Substitutions at the interface of a nanobody and the toxin RelE2

The target is toxin RelE2 from Alphaproteobacteria: MNIKFSGRAEADLDAIHDYIARHNEAAAERVIQRILQAVAVLENFPLLGRDGSVDGTREFPIARLPYFVVYRIVDEAQLRVLTIMHTARQYPPS

The starting binder is a nanobody of 118 residues: EVQLVESGGGVVQPGRSLRLSCAASGFFISFYSMHWVRQAPGKGLEWIGNISSDGSTNYNPSLKSLVTISRDDSTNTLYLQMNSLRAEDTAIYYCARALFASGRLNYWGKGTLVTVSS

The site is largely helical, with acidic residues beside a hydrophobic patch. In the binder's CDR3 loop, Phe100 lies against target Leu13, Ile32 and Leu36, while Arg97, Ala101 and Tyr107 meet the acids. In CDR1, Phe31 and Tyr32 also cover target Leu36. Numbering runs sequentially along each chain and follows no antibody scheme.

Every structure and binding outcome here comes from computation, not experiment. Each variant is made from the best design so far, the incumbent, and its substitutions are kept only if it ranks higher.

The first variant combines p.Phe31Trp and p.Tyr32Leu. Both original residues rest on target Leu36, and the tyrosine hydrogen-bonds to target Gln33. In a word, predicted binding is worse. No reliable pose emerges. Losing the tyrosine's hydrogen bond may matter, but the effects of the two substitutions cannot be separated.

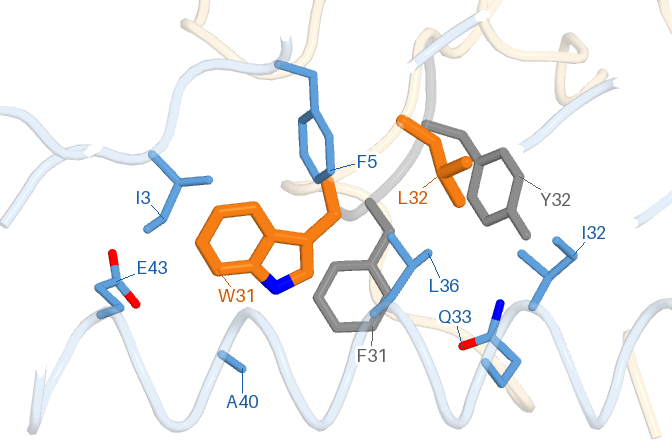
Substitutions p.Phe31Trp and p.Tyr32Leu near target Gln33 and Leu36, with old side chains gray, new ones orange and target residues blue. These views use one predicted model apiece and draw its polar contacts as dashes; the discussion ignores those that don't recur across predictions.

Substitution p.Tyr107Arg replaces a CDR3 tyrosine that hydrogen-bonds to target Glu25. Assessed against the target, it gives a predicted gain in affinity and is kept. Arg107 forms salt bridges with target Glu25 and Glu29, although the bridge from binder Asp54 to target Lys4 disappears. A positive charge probably suits this pair of acids better than a neutral hydroxyl does.

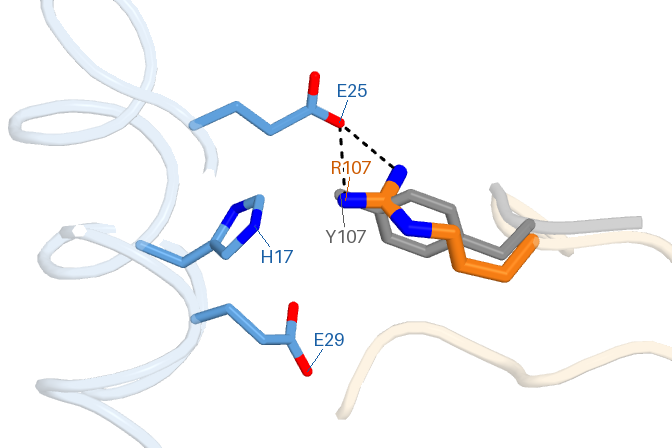
Substitution p.Tyr107Arg with target His17, Glu25 and Glu29.

Next, p.Ala101Pro alters a residue that touches target Glu10 and Ala11 and hydrogen-bonds through its backbone to target Asp14. The variant's modelled binding falls far below the incumbent's, with no dependable pose. Proline lacks an amide hydrogen and restricts the backbone, so it may break that bond or distort the loop.

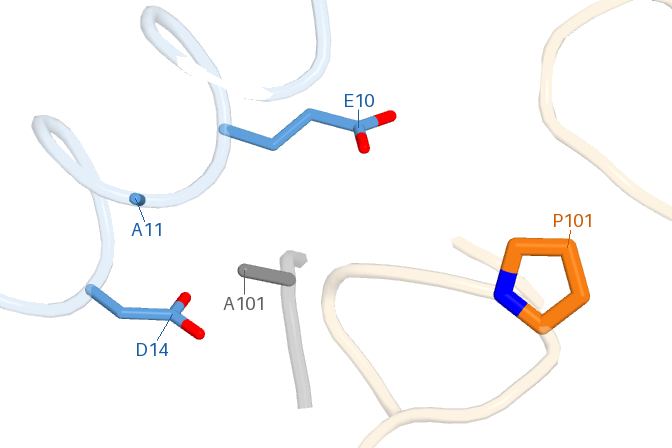
The p.Ala101Pro variant laid onto the earlier design's pose, with target Glu10, Ala11 and Asp14.

Substitution p.Ala101Val changes the same alanine, beside target Glu10, Ala11 and Asp14. Put briefly, the prediction is far worse, and the binder cannot be placed with confidence. Valine retains the amide hydrogen, so the likelier problem is crowding from a side chain that branches next to the backbone.

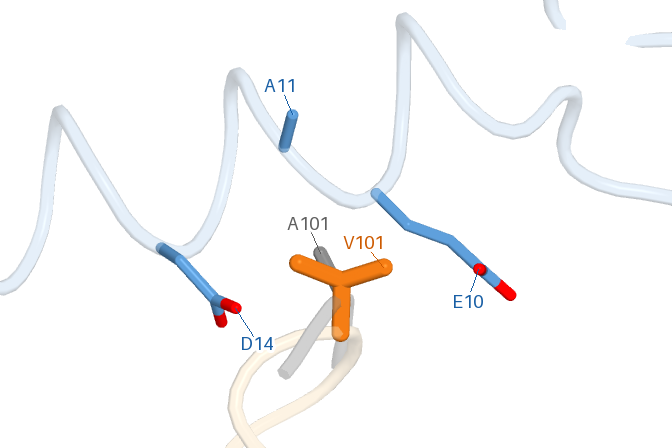
Substitution p.Ala101Val with target Glu10, Ala11 and Asp14.

In CDR1, p.Phe28Trp enlarges a ring that only grazes target Gln33 and Gln37. The computed result is essentially no change in affinity, so Phe28 stays. Tryptophan merely brushes target Gln33, suggesting that extra aromatic surface finds little to cover here.

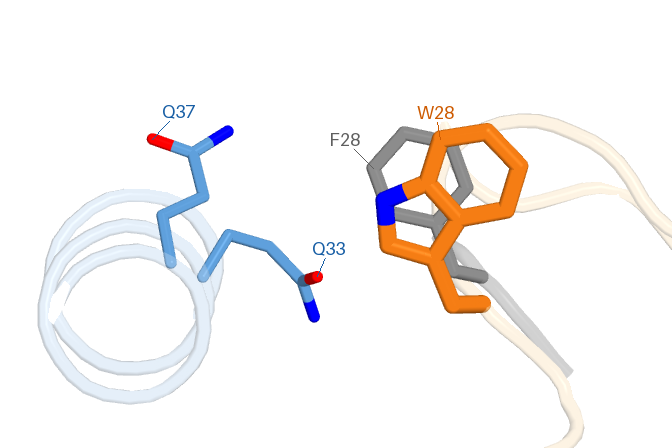
Substitution p.Phe28Trp with target Gln33 and Gln37.

In CDR2, p.Ser52Gly removes a side chain that has no persistent contact with the target. Predicted binding parallels the incumbent's, and serine stays. Glycine makes no lasting contact either, as expected of a position outside the interface.

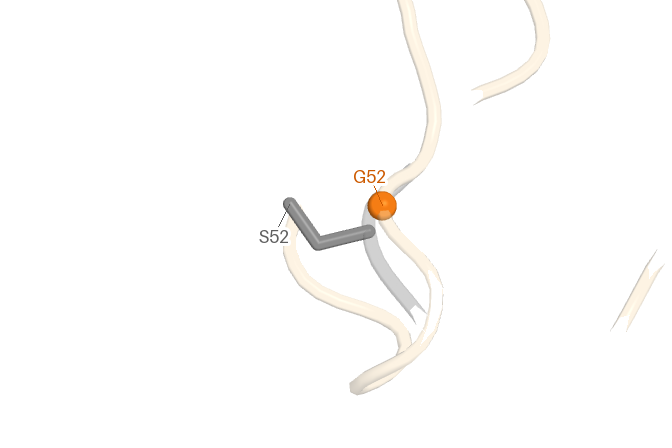
Substitution p.Ser52Gly, with no target residue close enough to be drawn.

Substitution p.Phe100Gln replaces the ring lying against target Glu10, Leu13, Ile32 and Leu36, at a position whose backbone bonds to target Asp14. The computed verdict is much worse. No trustworthy pose is found, plausibly because a flexible, polar amide cannot cover the hydrophobic patch as a phenyl ring does.

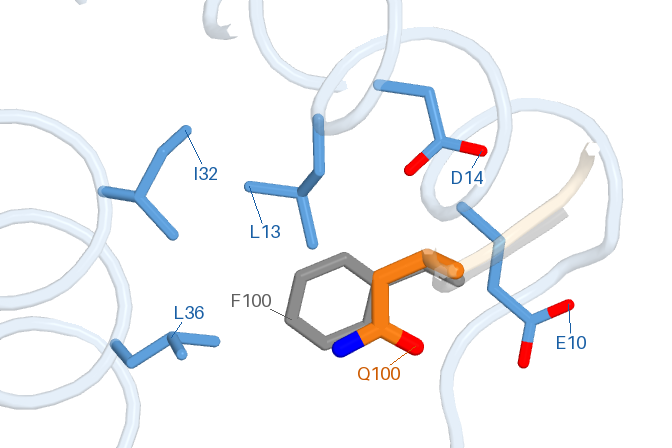
Substitution p.Phe100Gln with target Glu10, Leu13, Asp14, Ile32 and Leu36.

With p.Ala101Trp, the small residue beside target Glu10, Ala11 and Asp14 acquires a double ring. Against the target, this brings a large predicted loss in affinity. The pose is uncertain, but a broad, rigid indole may simply not fit where the methyl group sits.

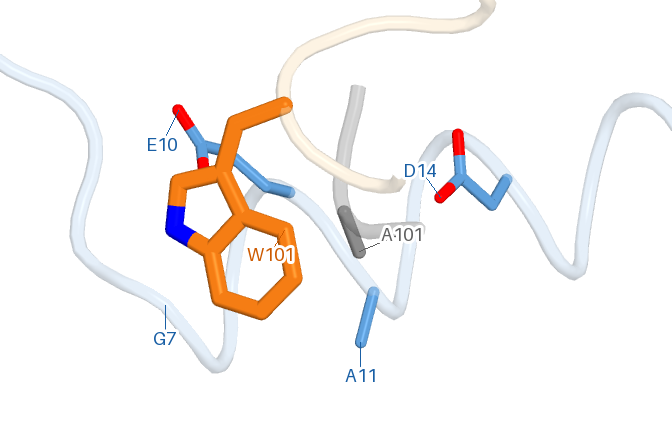
Substitution p.Ala101Trp with target Gly7, Glu10, Ala11 and Asp14.

Substitution p.Tyr32Met exchanges the tyrosine that bonds to target Gln33 and leans on target Leu36. This variant underperforms the incumbent in predicted binding. Methionine only skims those residues, which suggests that a hydrophobic chain is no replacement for a ring carrying a hydroxyl.

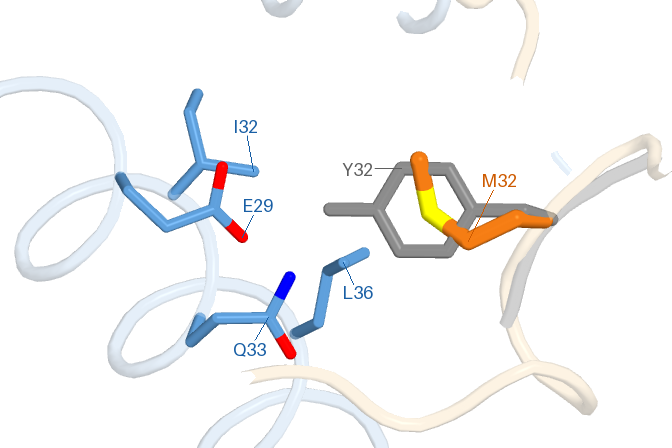
Substitution p.Tyr32Met with target Glu29, Ile32, Gln33 and Leu36.

Substitution p.Ala101Arg puts a long, charged side chain in place of the alanine contacting target Glu10, Ala11 and Asp14. In a word, the prediction is better, and this variant becomes the incumbent. Arg101 preserves the packing and backbone hydrogen bond, reaches target Gly7 and adds a salt bridge to target Glu10. Size alone therefore does not govern this position. Arginine is slim and flexible near the backbone, and probably fits where proline, valine and tryptophan cannot.

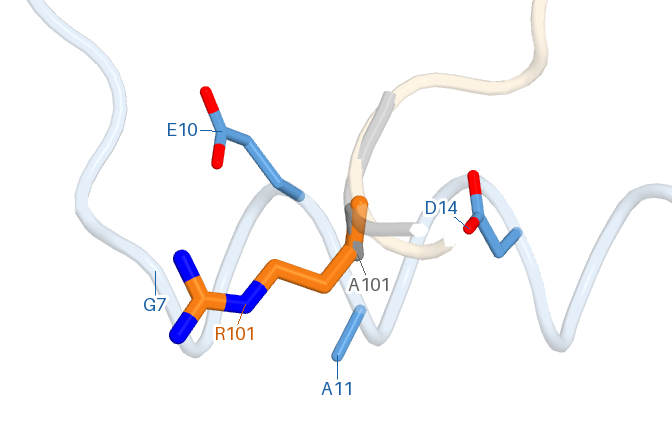
Substitution p.Ala101Arg with target Gly7, Glu10, Ala11 and Asp14.

Nearby in CDR3, p.Leu99Phe replaces a leucine resting on target Asp14 and His17. Modelled against the target, it shows no appreciable change in affinity and is not kept. Phenylalanine touches the same residues, while hydrogen bonds from binder Ser102 to target Asp14 and binder Asn106 to target His17 are lost. A larger hydrophobic group seems to offer this polar surface little.

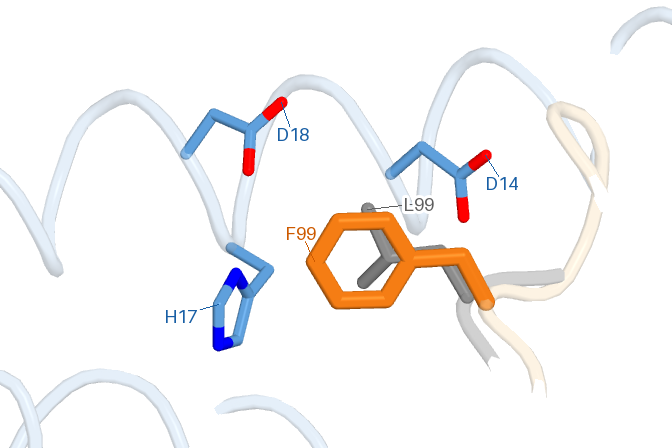
Substitution p.Leu99Phe with target Asp14, His17 and Asp18.

Substitution p.Phe100His changes the ring that contacts target Glu10, Leu13, Ile32 and Leu36. Predicted binding trails the incumbent's by a wide margin. Histidine retains only the contact with target Glu10 and loses the backbone bond to Asp14, and the hydrogen bonds of binder Ser102 and Asn106 also vanish. Together with the glutamine result, this suggests that the patch requires a hydrophobic partner, which a smaller, polar ring does not supply.

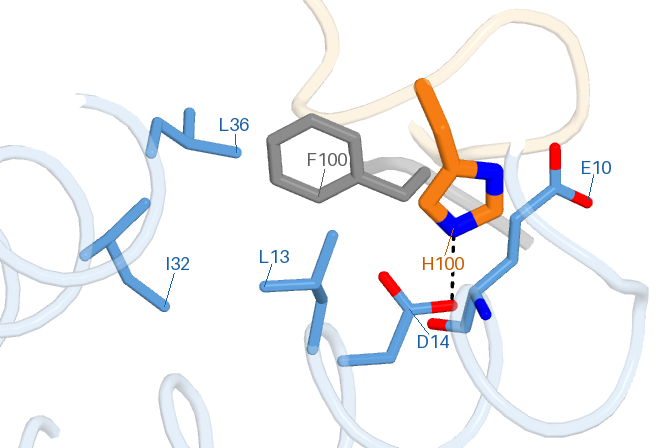
Substitution p.Phe100His with target Glu10, Leu13, Asp14, Ile32 and Leu36.

Substitution p.Asn106Asp converts a CDR3 amide, hydrogen-bonded to target His17, into an acid. The predicted effect is best summed up as neutral, so asparagine stays. Aspartate scarcely reaches the histidine, implying that the hydrogen bond contributes little.

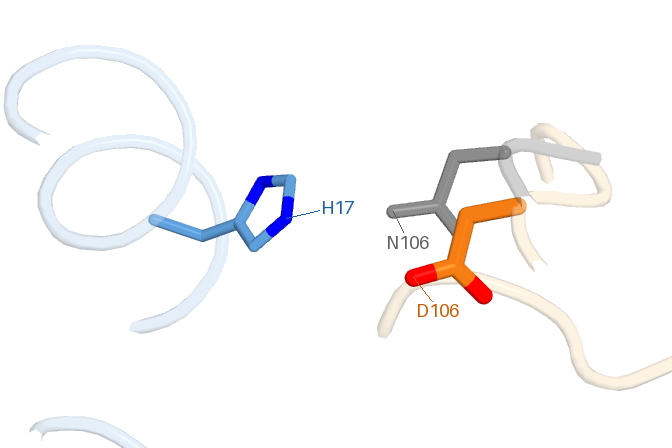
Substitution p.Asn106Asp with target His17.

The next variant pairs p.Leu99Phe with the reversion p.Arg107Tyr. In the incumbent, Leu99 lies on target Asp14 and His17, and Arg107 now bridges only to target Glu25. The pair yields about the same computed affinity, and neither is kept. Phe99 maintains the packing, Tyr107 hydrogen-bonds to target Glu25, and binder Ser102 and Asn106 lose their hydrogen bonds. Since p.Leu99Phe alone is neutral, the advantage of Arg107 appears to depend on the surrounding sequence.

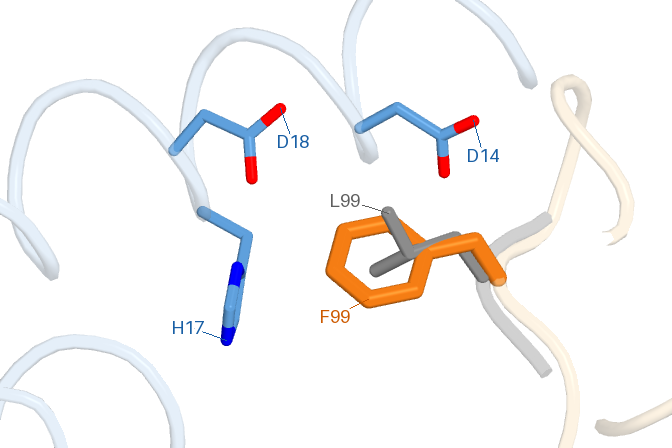
Substitution p.Leu99Phe in the paired variant, with target Asp14, His17 and Asp18.

Back in CDR1, p.Phe31Ile replaces a ring that sits on target Leu36. The variant's expected binding falls well short of the incumbent's, and no convincing pose results. Isoleucine is also hydrophobic, so this large loss may reflect its shorter reach and branched shape.

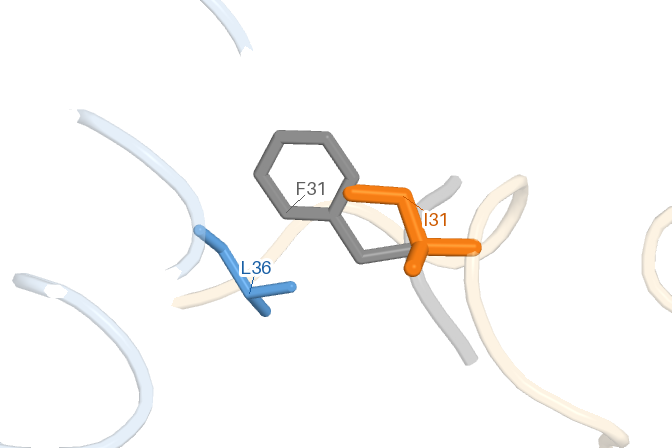
Substitution p.Phe31Ile with target Leu36.

Substitution p.Leu99Arg introduces a charge where leucine meets target Asp14 and His17. In short, predicted binding is better, and the variant becomes the incumbent. Arg99 lies along target Asp14 and forms salt bridges with both Asp14 and Asp18. Binder Arg104 gives up its own bridge to target Asp18, and binder Ser102 and Asn106 lose hydrogen bonds. The new charge pairing, unavailable to leucine or phenylalanine, apparently outweighs these losses.

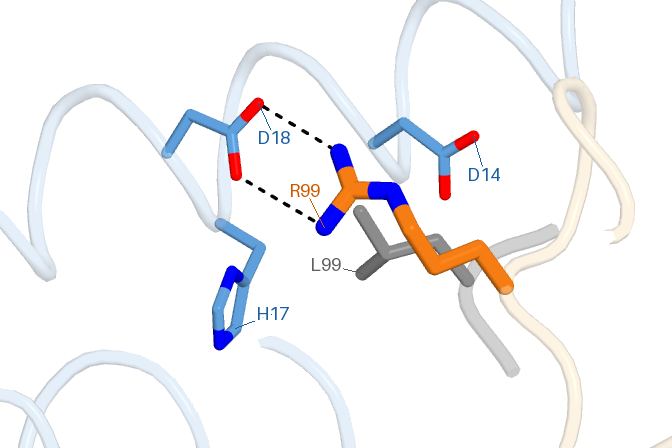
Substitution p.Leu99Arg with target Asp14, His17 and Asp18.

Another variant combines p.Phe28Asp and p.Phe31Trp. In the incumbent, Phe28 lightly touches target Gln33 and Gln37, while Phe31 covers target Leu36, Gln37 and Ala40. Assessed against the target, the pair gives a predicted gain in affinity, and both are kept. Asp28 only grazes target Gln33, whereas Trp31 spans target Leu36, Val39 and Ala40 on a helix and Ile3 and Phe5 on a strand. This wider packing is a plausible cause, although neither substitution is tested alone. It also hints that p.Tyr32Leu is the liability in the first variant.

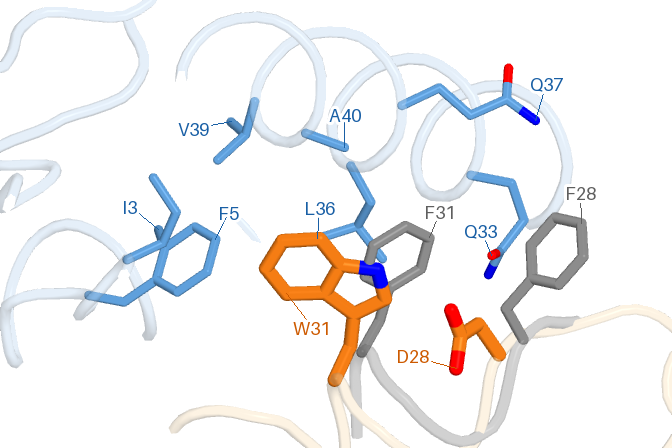
Substitutions p.Phe28Asp and p.Phe31Trp with target Ile3, Phe5, Gln33, Leu36, Val39 and Ala40.

Substitution p.Arg97Lys preserves the charge of a CDR3 residue that forms a salt bridge with target Glu29. In modelled binding, it greatly underperforms the incumbent. With no reliable pose, contacts cannot explain the loss, though lysine may lack the reach or hydrogen-bonding geometry of arginine's guanidinium group.

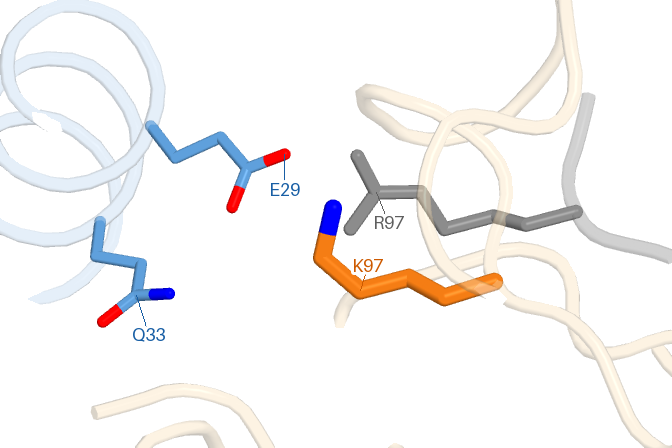
Substitution p.Arg97Lys with target Glu29 and Gln33.

The best design overall carries p.Phe28Asp, p.Phe31Trp, p.Leu99Arg, p.Ala101Arg and p.Tyr107Arg. Its interface is modelled with confidence, and its predicted binding is far better than that of the starting binder.

Its sequence is: EVQLVESGGGVVQPGRSLRLSCAASGFDISWYSMHWVRQAPGKGLEWIGNISSDGSTNYNPSLKSLVTISRDDSTNTLYLQMNSLRAEDTAIYYCARARFRSGRLNRWGKGTLVTVSS

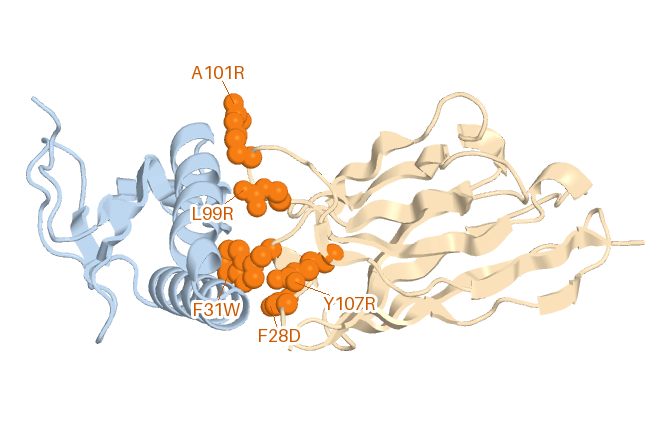
The whole final complex, with the target pale blue, the binder pale orange and side chains that differ from the start as orange spheres.

The predictions favor a binder that covers the target's hydrophobic patch with aromatic rings. Binder position 100 calls for phenylalanine against target Leu13, Ile32 and Leu36, and position 32 for tyrosine, which combines packing with a hydrogen bond to target Gln33. Position 31 suits a large ring, and tryptophan, in the company of Asp28, extends the contact to the target's strand.

Along the acidic surface, the predictions favor binder arginines: Arg97 for target Glu29, Arg99 for Asp14 and Asp18, Arg101 for Glu10 and, less decisively, Arg107 for Glu25 and Glu29. The backbone of binder residues 100 to 102 also hydrogen-bonds to target Asp14. The single substitutions tried at binder positions 28, 52 and 106 matter little. The choices predicted to weaken binding, and so to avoid, are polar residues at 100, proline, valine or tryptophan at 101, loss of the ring at 31 or 32, and lysine in place of arginine at 97.